Researcher: How can a small helical binder suit a surface where charged side chains lie among exposed aromatic rings? The target is bacterial SsrA-binding protein.

Its sequence is: MMERKVKVIAKNRKAFHDFIIVQTLECGIVLQGTEVKSLRNGKCSLQDAYAGFPDARNNELFIINLHIAPYEHGTIYNHEPKRNRKLLISQREAVKLRTAVSEKGLTLIPLSIYFSGRYVKVEIALVKAKKKYDKREDAKKKDAEKEIRKKFRL

The starting minibinder, 90 residues long, is: PPPPFTVAGGRAELLRYRAALRRIIAALEALDGGDPARTEELKDQLFDMMMALYRIATKLQQQPQSDPAVRRTLRLAEELIEAVDDVLFG

Predicted structure:
Amino acid sequence: MMERKVKVIAKNRKAFHDFIIVQTLECGIVLQGTEVKSLRNGKCSLQDAYAGFPDARNNELFIINLHIAPYEHGTIYNHEPKRNRKLLISQREAVKLRTAVSEKGLTLIPLSIYFSGRYVKVEIALVKAKKKYDKREDAKKKDAEKEIRKKFRL
Amino acid sequence: PPPPFTVAGGRAELLRYRAALRRIIAALEALDGGDPARTEELKDQLFDMMMALYRIATKLQQQPQSDPAVRRTLRLAEELIEAVDDVLFG
């Protein structure tokens, strides 16, 4: 197995089951010191987390419902575990994502959070739900999938 | 720092993932539901592969779609994503 350049903290494997992924984007994330320390111990959950633009008047992107456990050696000034956290992306990318969410009915879901050198990064995805497909279209899709499986099995 | 993305480099990476996928499928078939710990390890490798494939597909989507090499390479990425999805969830 090829060793990864980064240290993964958490993955959202359920997202691959629930959604069709349209594209992905790596973001920075604004964290408090106790949050970084807690992440070094792997104490993070992406369960029920999503990204969005809570203020319609700007293009600031936030990850919502990201759980980072309190730092075990923290004092009374520890962080709030599920506080909203700003994601760091270019203004151009932020405008594109807002348009996709607001006009195309897409959702932003975090796929993973990891250390990249000294920085924490979050991979987010623009997704749409699989449950929107018709059962008749599902039958056609299964036929195409069978041909692909035959190709890789042969 | 990693080298800049190229279409040819992306294709080479996809071919390596295709070979890895074939090995994982063969290993899963040999287990035939036995050894749950090993099955979970192989599935974890498939989830990592899925993430990498989507990253490559995203970078290919950012290339000029008028280039036939871009279109062929993106199709390969999509076929591999569908194959991994089928192994995990089909």

Modeller: Every structure and effect here is predicted, and none rests on measurement. Each variant is built from the best design so far and compared with it.

Researcher: What does swapping Asp48 to Lys do in the binder's second helix?

Modeller: The predicted effect is strongly negative. Asp48 forms a salt bridge with target Lys11, so lysine probably turns attraction into repulsion. The variant cannot be placed reliably on the target, and aspartate stays.

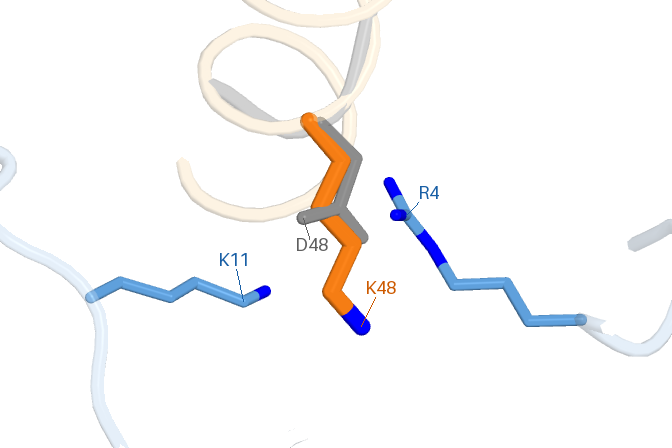
Asp48 to Lys, overlaid on the earlier pose near target Arg4 and Lys11, with the old side chain gray, the new one orange and target residues blue. Only one of the repeated predictions is pictured each time, with dashes for its possible hydrogen bonds; the text goes by what most predictions agree on, which may be fewer bonds.

Researcher: What about Met51 to Phe in that helix, together with Asp86 to Glu in the third?

Modeller: The pair ranks higher and is carried forward. Phe51 keeps methionine's contacts with target Phe16 and Leu111 and adds Lys11. Glu86 now rests against target Glu145, though their like charges remain close. Binder Asp44 loses its salt bridge to target Lys11. Broader packing may explain the gain, but neither swap can take the credit alone.

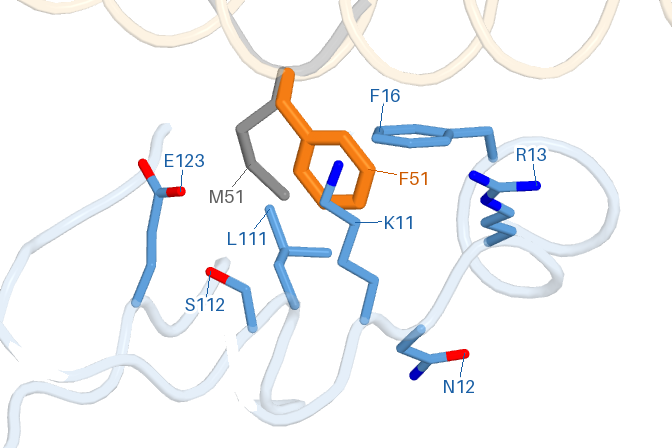
Met51 to Phe among target Lys11, Arg13, Phe16 and Leu111.

Researcher: And Gln61 to Lys, further along the second helix?

Modeller: It is expected to help, and is kept. Glutamine only grazes target Val22 and Gln23, whereas lysine hydrogen-bonds to the Val22 backbone. Its longer reach probably brings a donor within range.

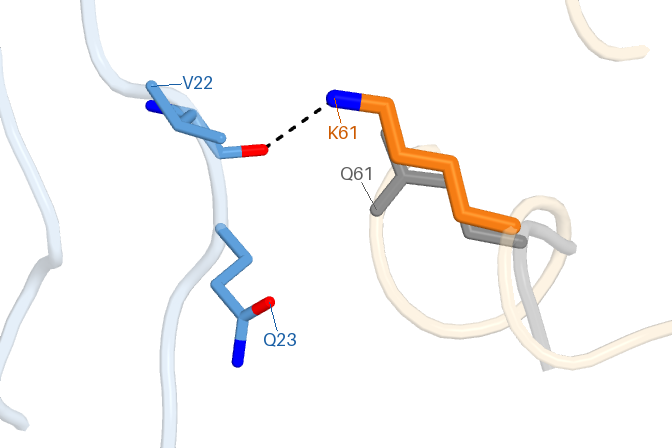
Gln61 to Lys beside target Val22 and Gln23.

Researcher: How does Thr58 to Ser fare, one turn back?

Modeller: The calculation favors it, so serine joins the best design so far. Both residues hydrogen-bond to the backbone of target Thr24, but serine also bonds to its side chain and packs there, while threonine leans on target Gln23. Dropping the methyl may let the hydroxyl settle better. Elsewhere, binder Glu29 and Phe51 gain contacts with target Arg149 and Arg13, respectively.

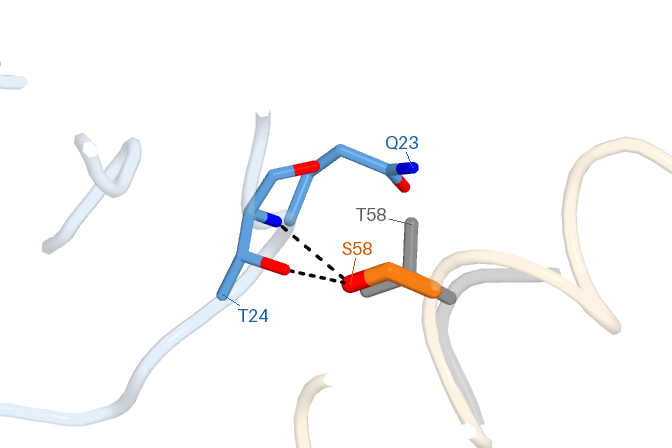
Thr58 to Ser beside target Gln23 and Thr24.

Researcher: What happens with Pro2 to Gln in the binder's opening loop?

Modeller: The ranking is about the same, so proline stays. It has no consistent target partner, and glutamine merely brushes target Arg4.

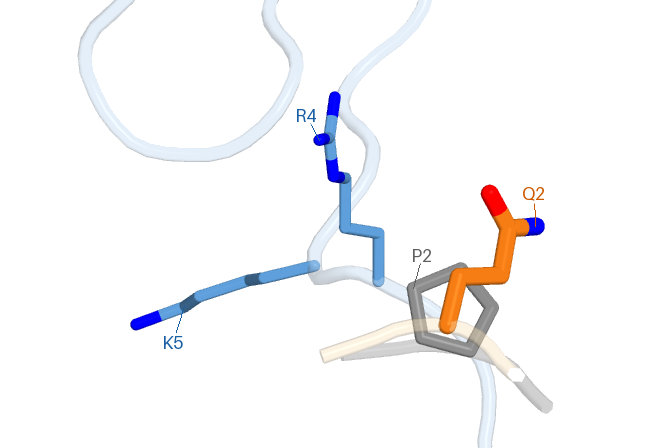
Pro2 to Gln near target Arg4 and Lys5.

Researcher: And Tyr54 to Asn in the second helix?

Modeller: The predicted effect is positive, and asparagine is adopted. Tyrosine lies against target Phe16 and Ile21, while asparagine keeps only Ile21. Among other shifts, binder Pro1 meets target Met1, and binder Ser58 trades its side-chain bond with target Thr24 for packing on Gln23. These contacts do not clearly explain the gain.

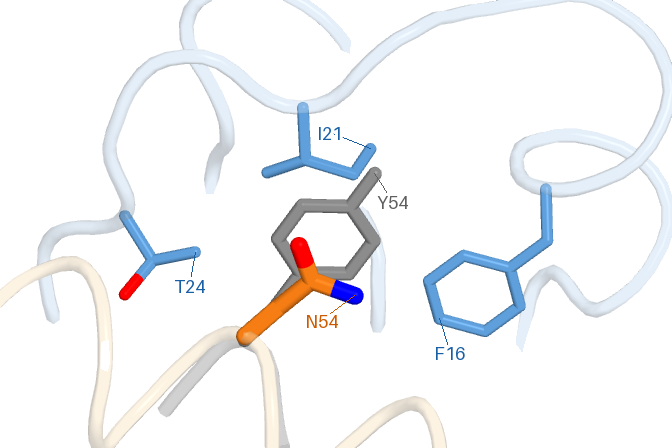
Tyr54 to Asn with target Phe16, Ile21 and Thr24.

Researcher: What does reversing a charge with Glu86 to Arg do?

Modeller: Its predicted effect is neutral, and glutamate remains. Arginine removes the like-charge pairing with target Glu145, packs against it and Lys141, and hydrogen-bonds to the Lys141 backbone. Losses elsewhere, including binder Ala83 against target Phe152, may offset that.

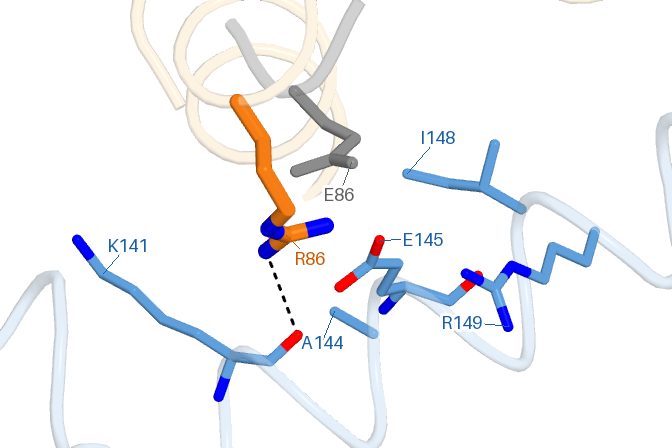
Glu86 to Arg near target Lys141, Glu145 and Ile148.

Researcher: How about Met50 to Trp with Asn54 to Leu, both in the second helix?

Modeller: That variant ranks far lower and is dropped. Met50 sits against target Phe16 and Asn54 against target Ile21, but their replacements yield no trustworthy arrangement of the complex. Added bulk may crowd this patch, though the two effects cannot be separated.

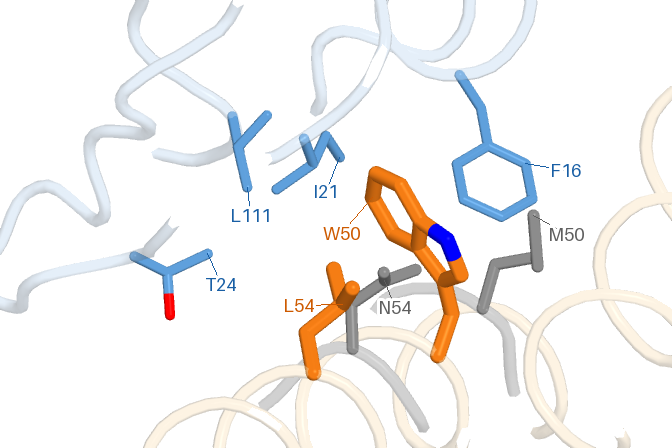
Met50 to Trp and Asn54 to Leu with target Phe16, Ile21, Thr24 and Leu111.

Researcher: What if binder Phe51 goes to Ile?

Modeller: That is expected to hurt, so phenylalanine stays. The ring now spans target Lys11, Arg13, Phe16 and Leu111, whereas isoleucine reaches only Lys11 and Phe16. A shorter, branched side chain seems to cover this surface less well, despite new salt bridges from binder Glu40 and Asp44.

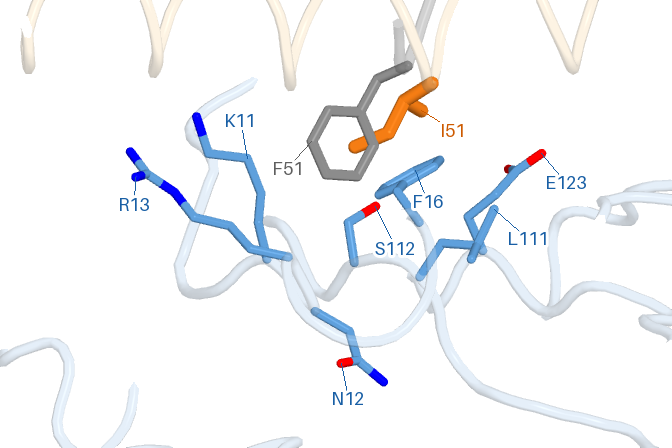
Phe51 to Ile among target Lys11, Arg13, Phe16 and Leu111.

Researcher: And Arg22 to Glu in the first helix?

Modeller: The calculation shows no real preference, and arginine is retained. It lies against target Phe152, while glutamate only skims Phe152 and Leu154. That particular packing appears dispensable.

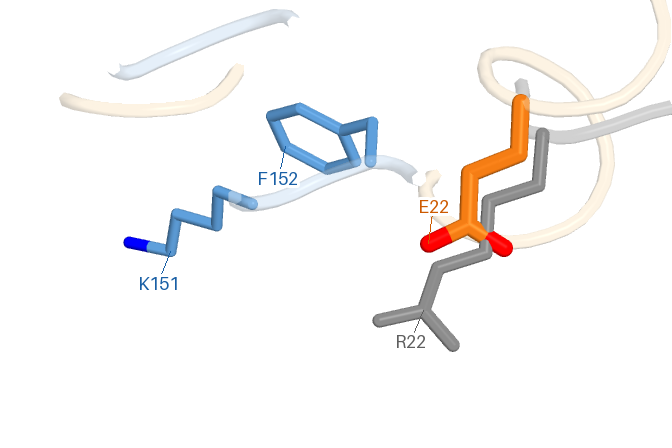
Arg22 to Glu near target Lys151 and Phe152.

Researcher: What comes of Phe47 to Leu in the second helix?

Modeller: It is disfavored by the calculation and set aside. Both side chains contact target Arg13, which also gains a salt bridge from binder Asp48. A flat ring may suit arginine's planar charged group better, but the contacts alone do not establish that.

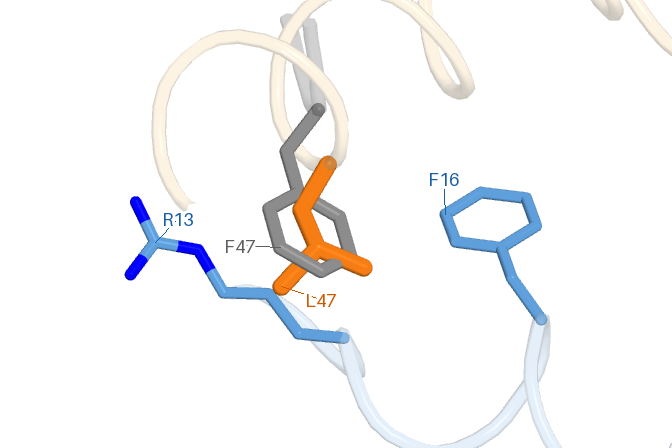
Phe47 to Leu beside target Arg13 and Phe16.

Researcher: Back in the loop, what about Pro2 to Trp?

Modeller: It ranks about level and is not taken up. Tryptophan settles against target Arg4, which proline now just grazes, but binder Pro1 loses target Met1. One peripheral contact seems to replace another.

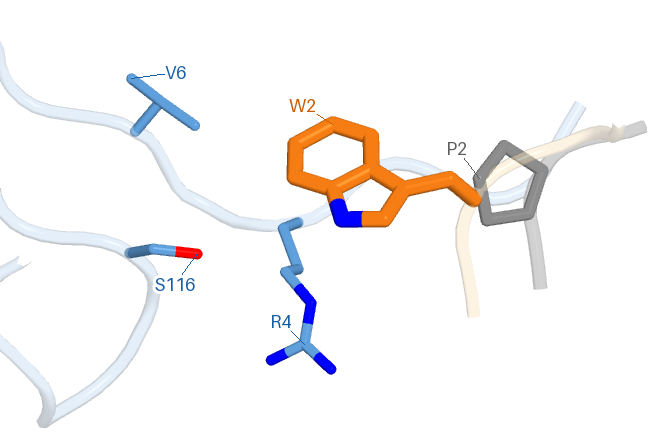
Pro2 to Trp near target Arg4, Val6 and Ser116.

Researcher: And next door, Pro1 to Tyr?

Modeller: Little change is predicted, so proline stays. Its packing against target Met1 gives way to a glancing touch on target Met2, suggesting that the Met1 contact contributes little.

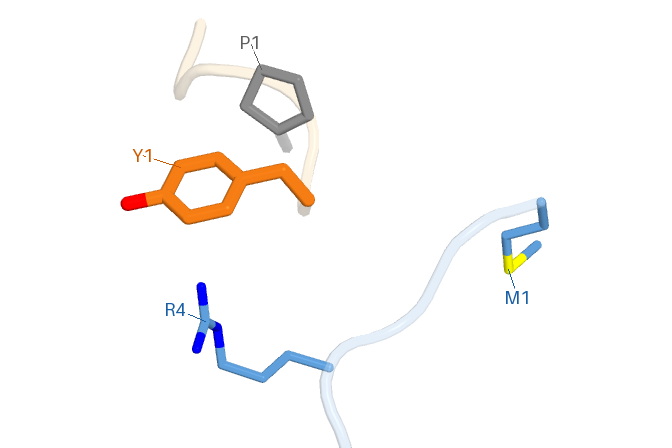
Pro1 to Tyr near target Met1 and Arg4.

Researcher: How does Phe89 to His fare at the end of the third helix?

Modeller: The calculation strongly disfavors it, and phenylalanine remains. Either ring contacts target Phe16 and His17, so the partners do not explain the drop. Histidine is smaller and more polar, which may make it a poor cover for this aromatic patch.

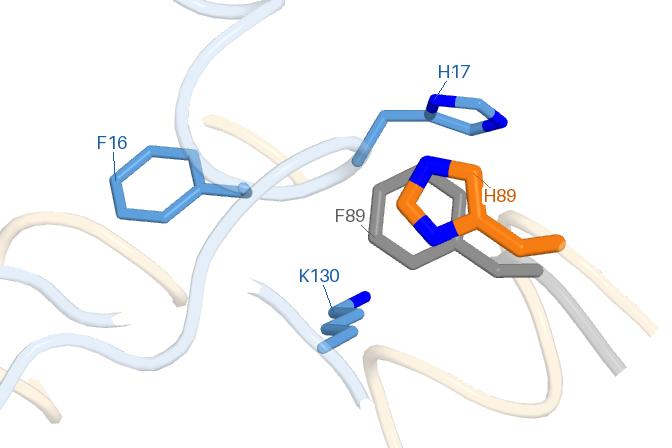
Phe89 to His with target Phe16, His17 and Lys130.

Researcher: What about Phe51 to His in the second helix?

Modeller: This ranks lower and is not kept. Histidine holds on to target Lys11, Phe16 and Leu111 but loses Arg13, as isoleucine does. Together, the variants suggest a preference for a broad, nonpolar ring here.

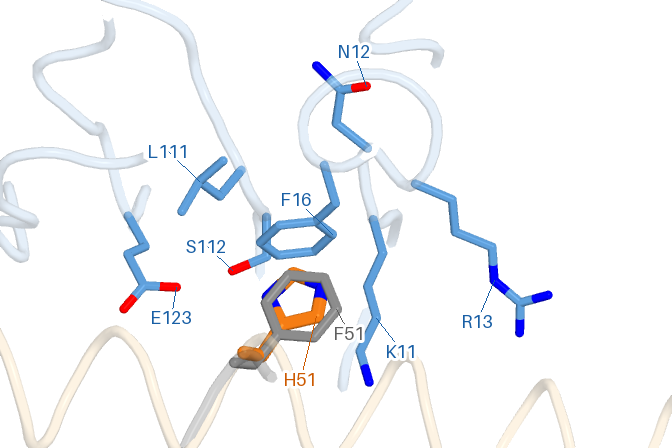
Phe51 to His among target Lys11, Arg13, Phe16 and Leu111.

Researcher: And removing a binder charge with Glu86 to Met?

Modeller: The ranking hardly moves, so glutamate stays. Methionine packs against target Glu145 and Ile148 without glutamate's like charge. Since arginine is also level, charge at this position seems to matter little.

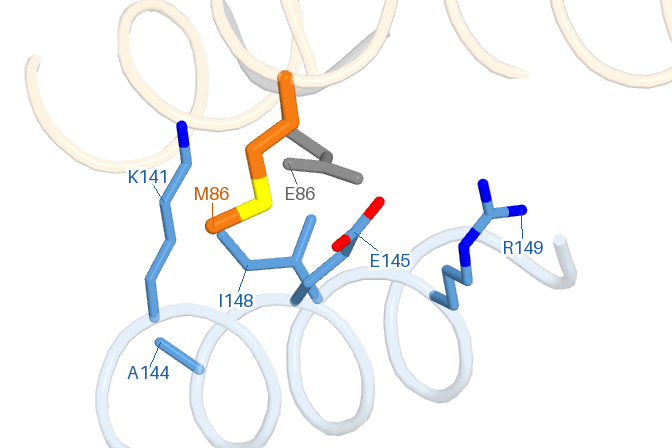
Glu86 to Met near target Lys141, Glu145 and Ile148.

Researcher: What does Phe89 to Leu do in the same helix?

Modeller: The predicted effect is negative, and the swap is dropped. Leucine still touches target Phe16 and His17 and is nonpolar, but it lacks an aromatic face. That it costs less than histidine suggests that nonpolar character matters most, with the ring adding something further.

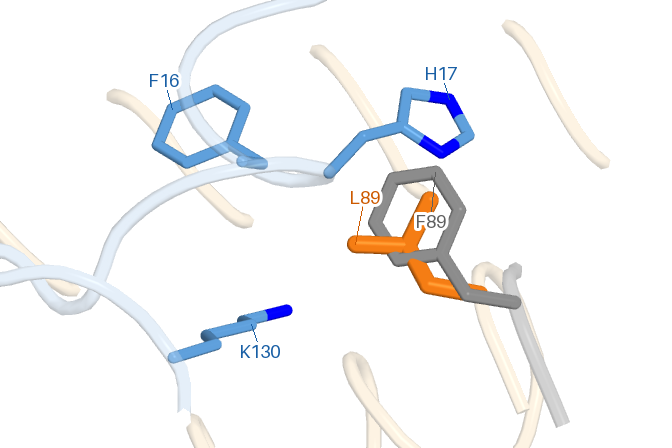
Phe89 to Leu with target Phe16, His17 and Lys130.

Researcher: And Glu86 to Asp combined with Phe89 to His?

Modeller: Together they are expected to hurt greatly, and neither is kept. Asp86 contacts target Ile148 in place of Glu145. His89 stays against target Phe16 and His17 and adds a backbone hydrogen bond to Lys141. Histidine is the likely cause, since it produces a large drop by itself.

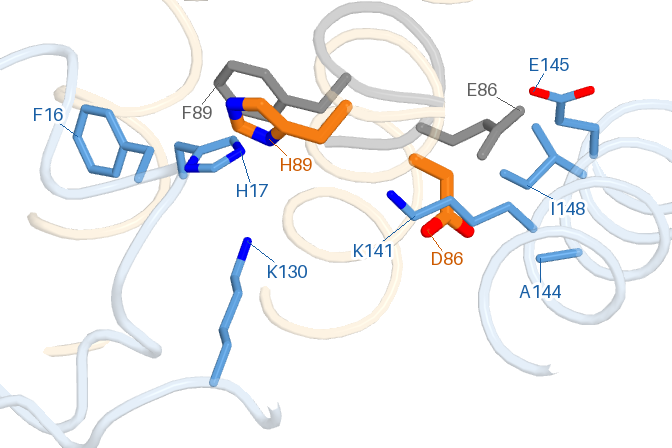
Glu86 to Asp and Phe89 to His with target Phe16, His17, Lys141, Glu145 and Ile148.

Researcher: Which design is best overall?

Modeller: The one carrying Met51 to Phe, Tyr54 to Asn, Thr58 to Ser, Gln61 to Lys and Asp86 to Glu. It ranks far higher than the start, and its interface is predicted with confidence.

Its sequence is: PPPPFTVAGGRAELLRYRAALRRIIAALEALDGGDPARTEELKDQLFDMMFALNRIASKLKQQPQSDPAVRRTLRLAEELIEAVDEVLFG

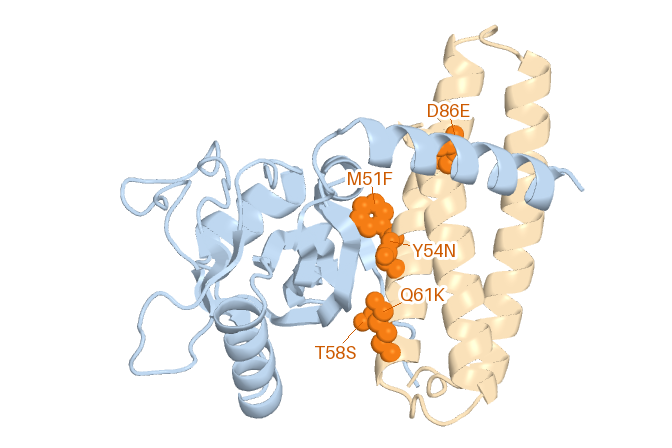
The whole final complex, with the target pale blue, the binder pale orange and side chains that differ from the start as orange spheres.

Researcher: What does this target want from a binder?

Modeller: The predictions favor nonpolar aromatic rings: binder Phe47 against target Arg13, Phe51 across target Lys11, Arg13, Phe16 and Leu111, and Phe89 against target Phe16 and His17. Around them, they favor an acid at binder position 48 facing target Lys11, asparagine over tyrosine at 54, a small hydroxyl at 58 for target Thr24, and a long donor at 61 for the backbone of target Val22.

They disfavor a positive charge at 48, the smaller or more polar replacements tried for those rings, and enlarging 50 and 54 together. Single swaps at binder positions 1, 2, 22 and 86 make little predicted difference.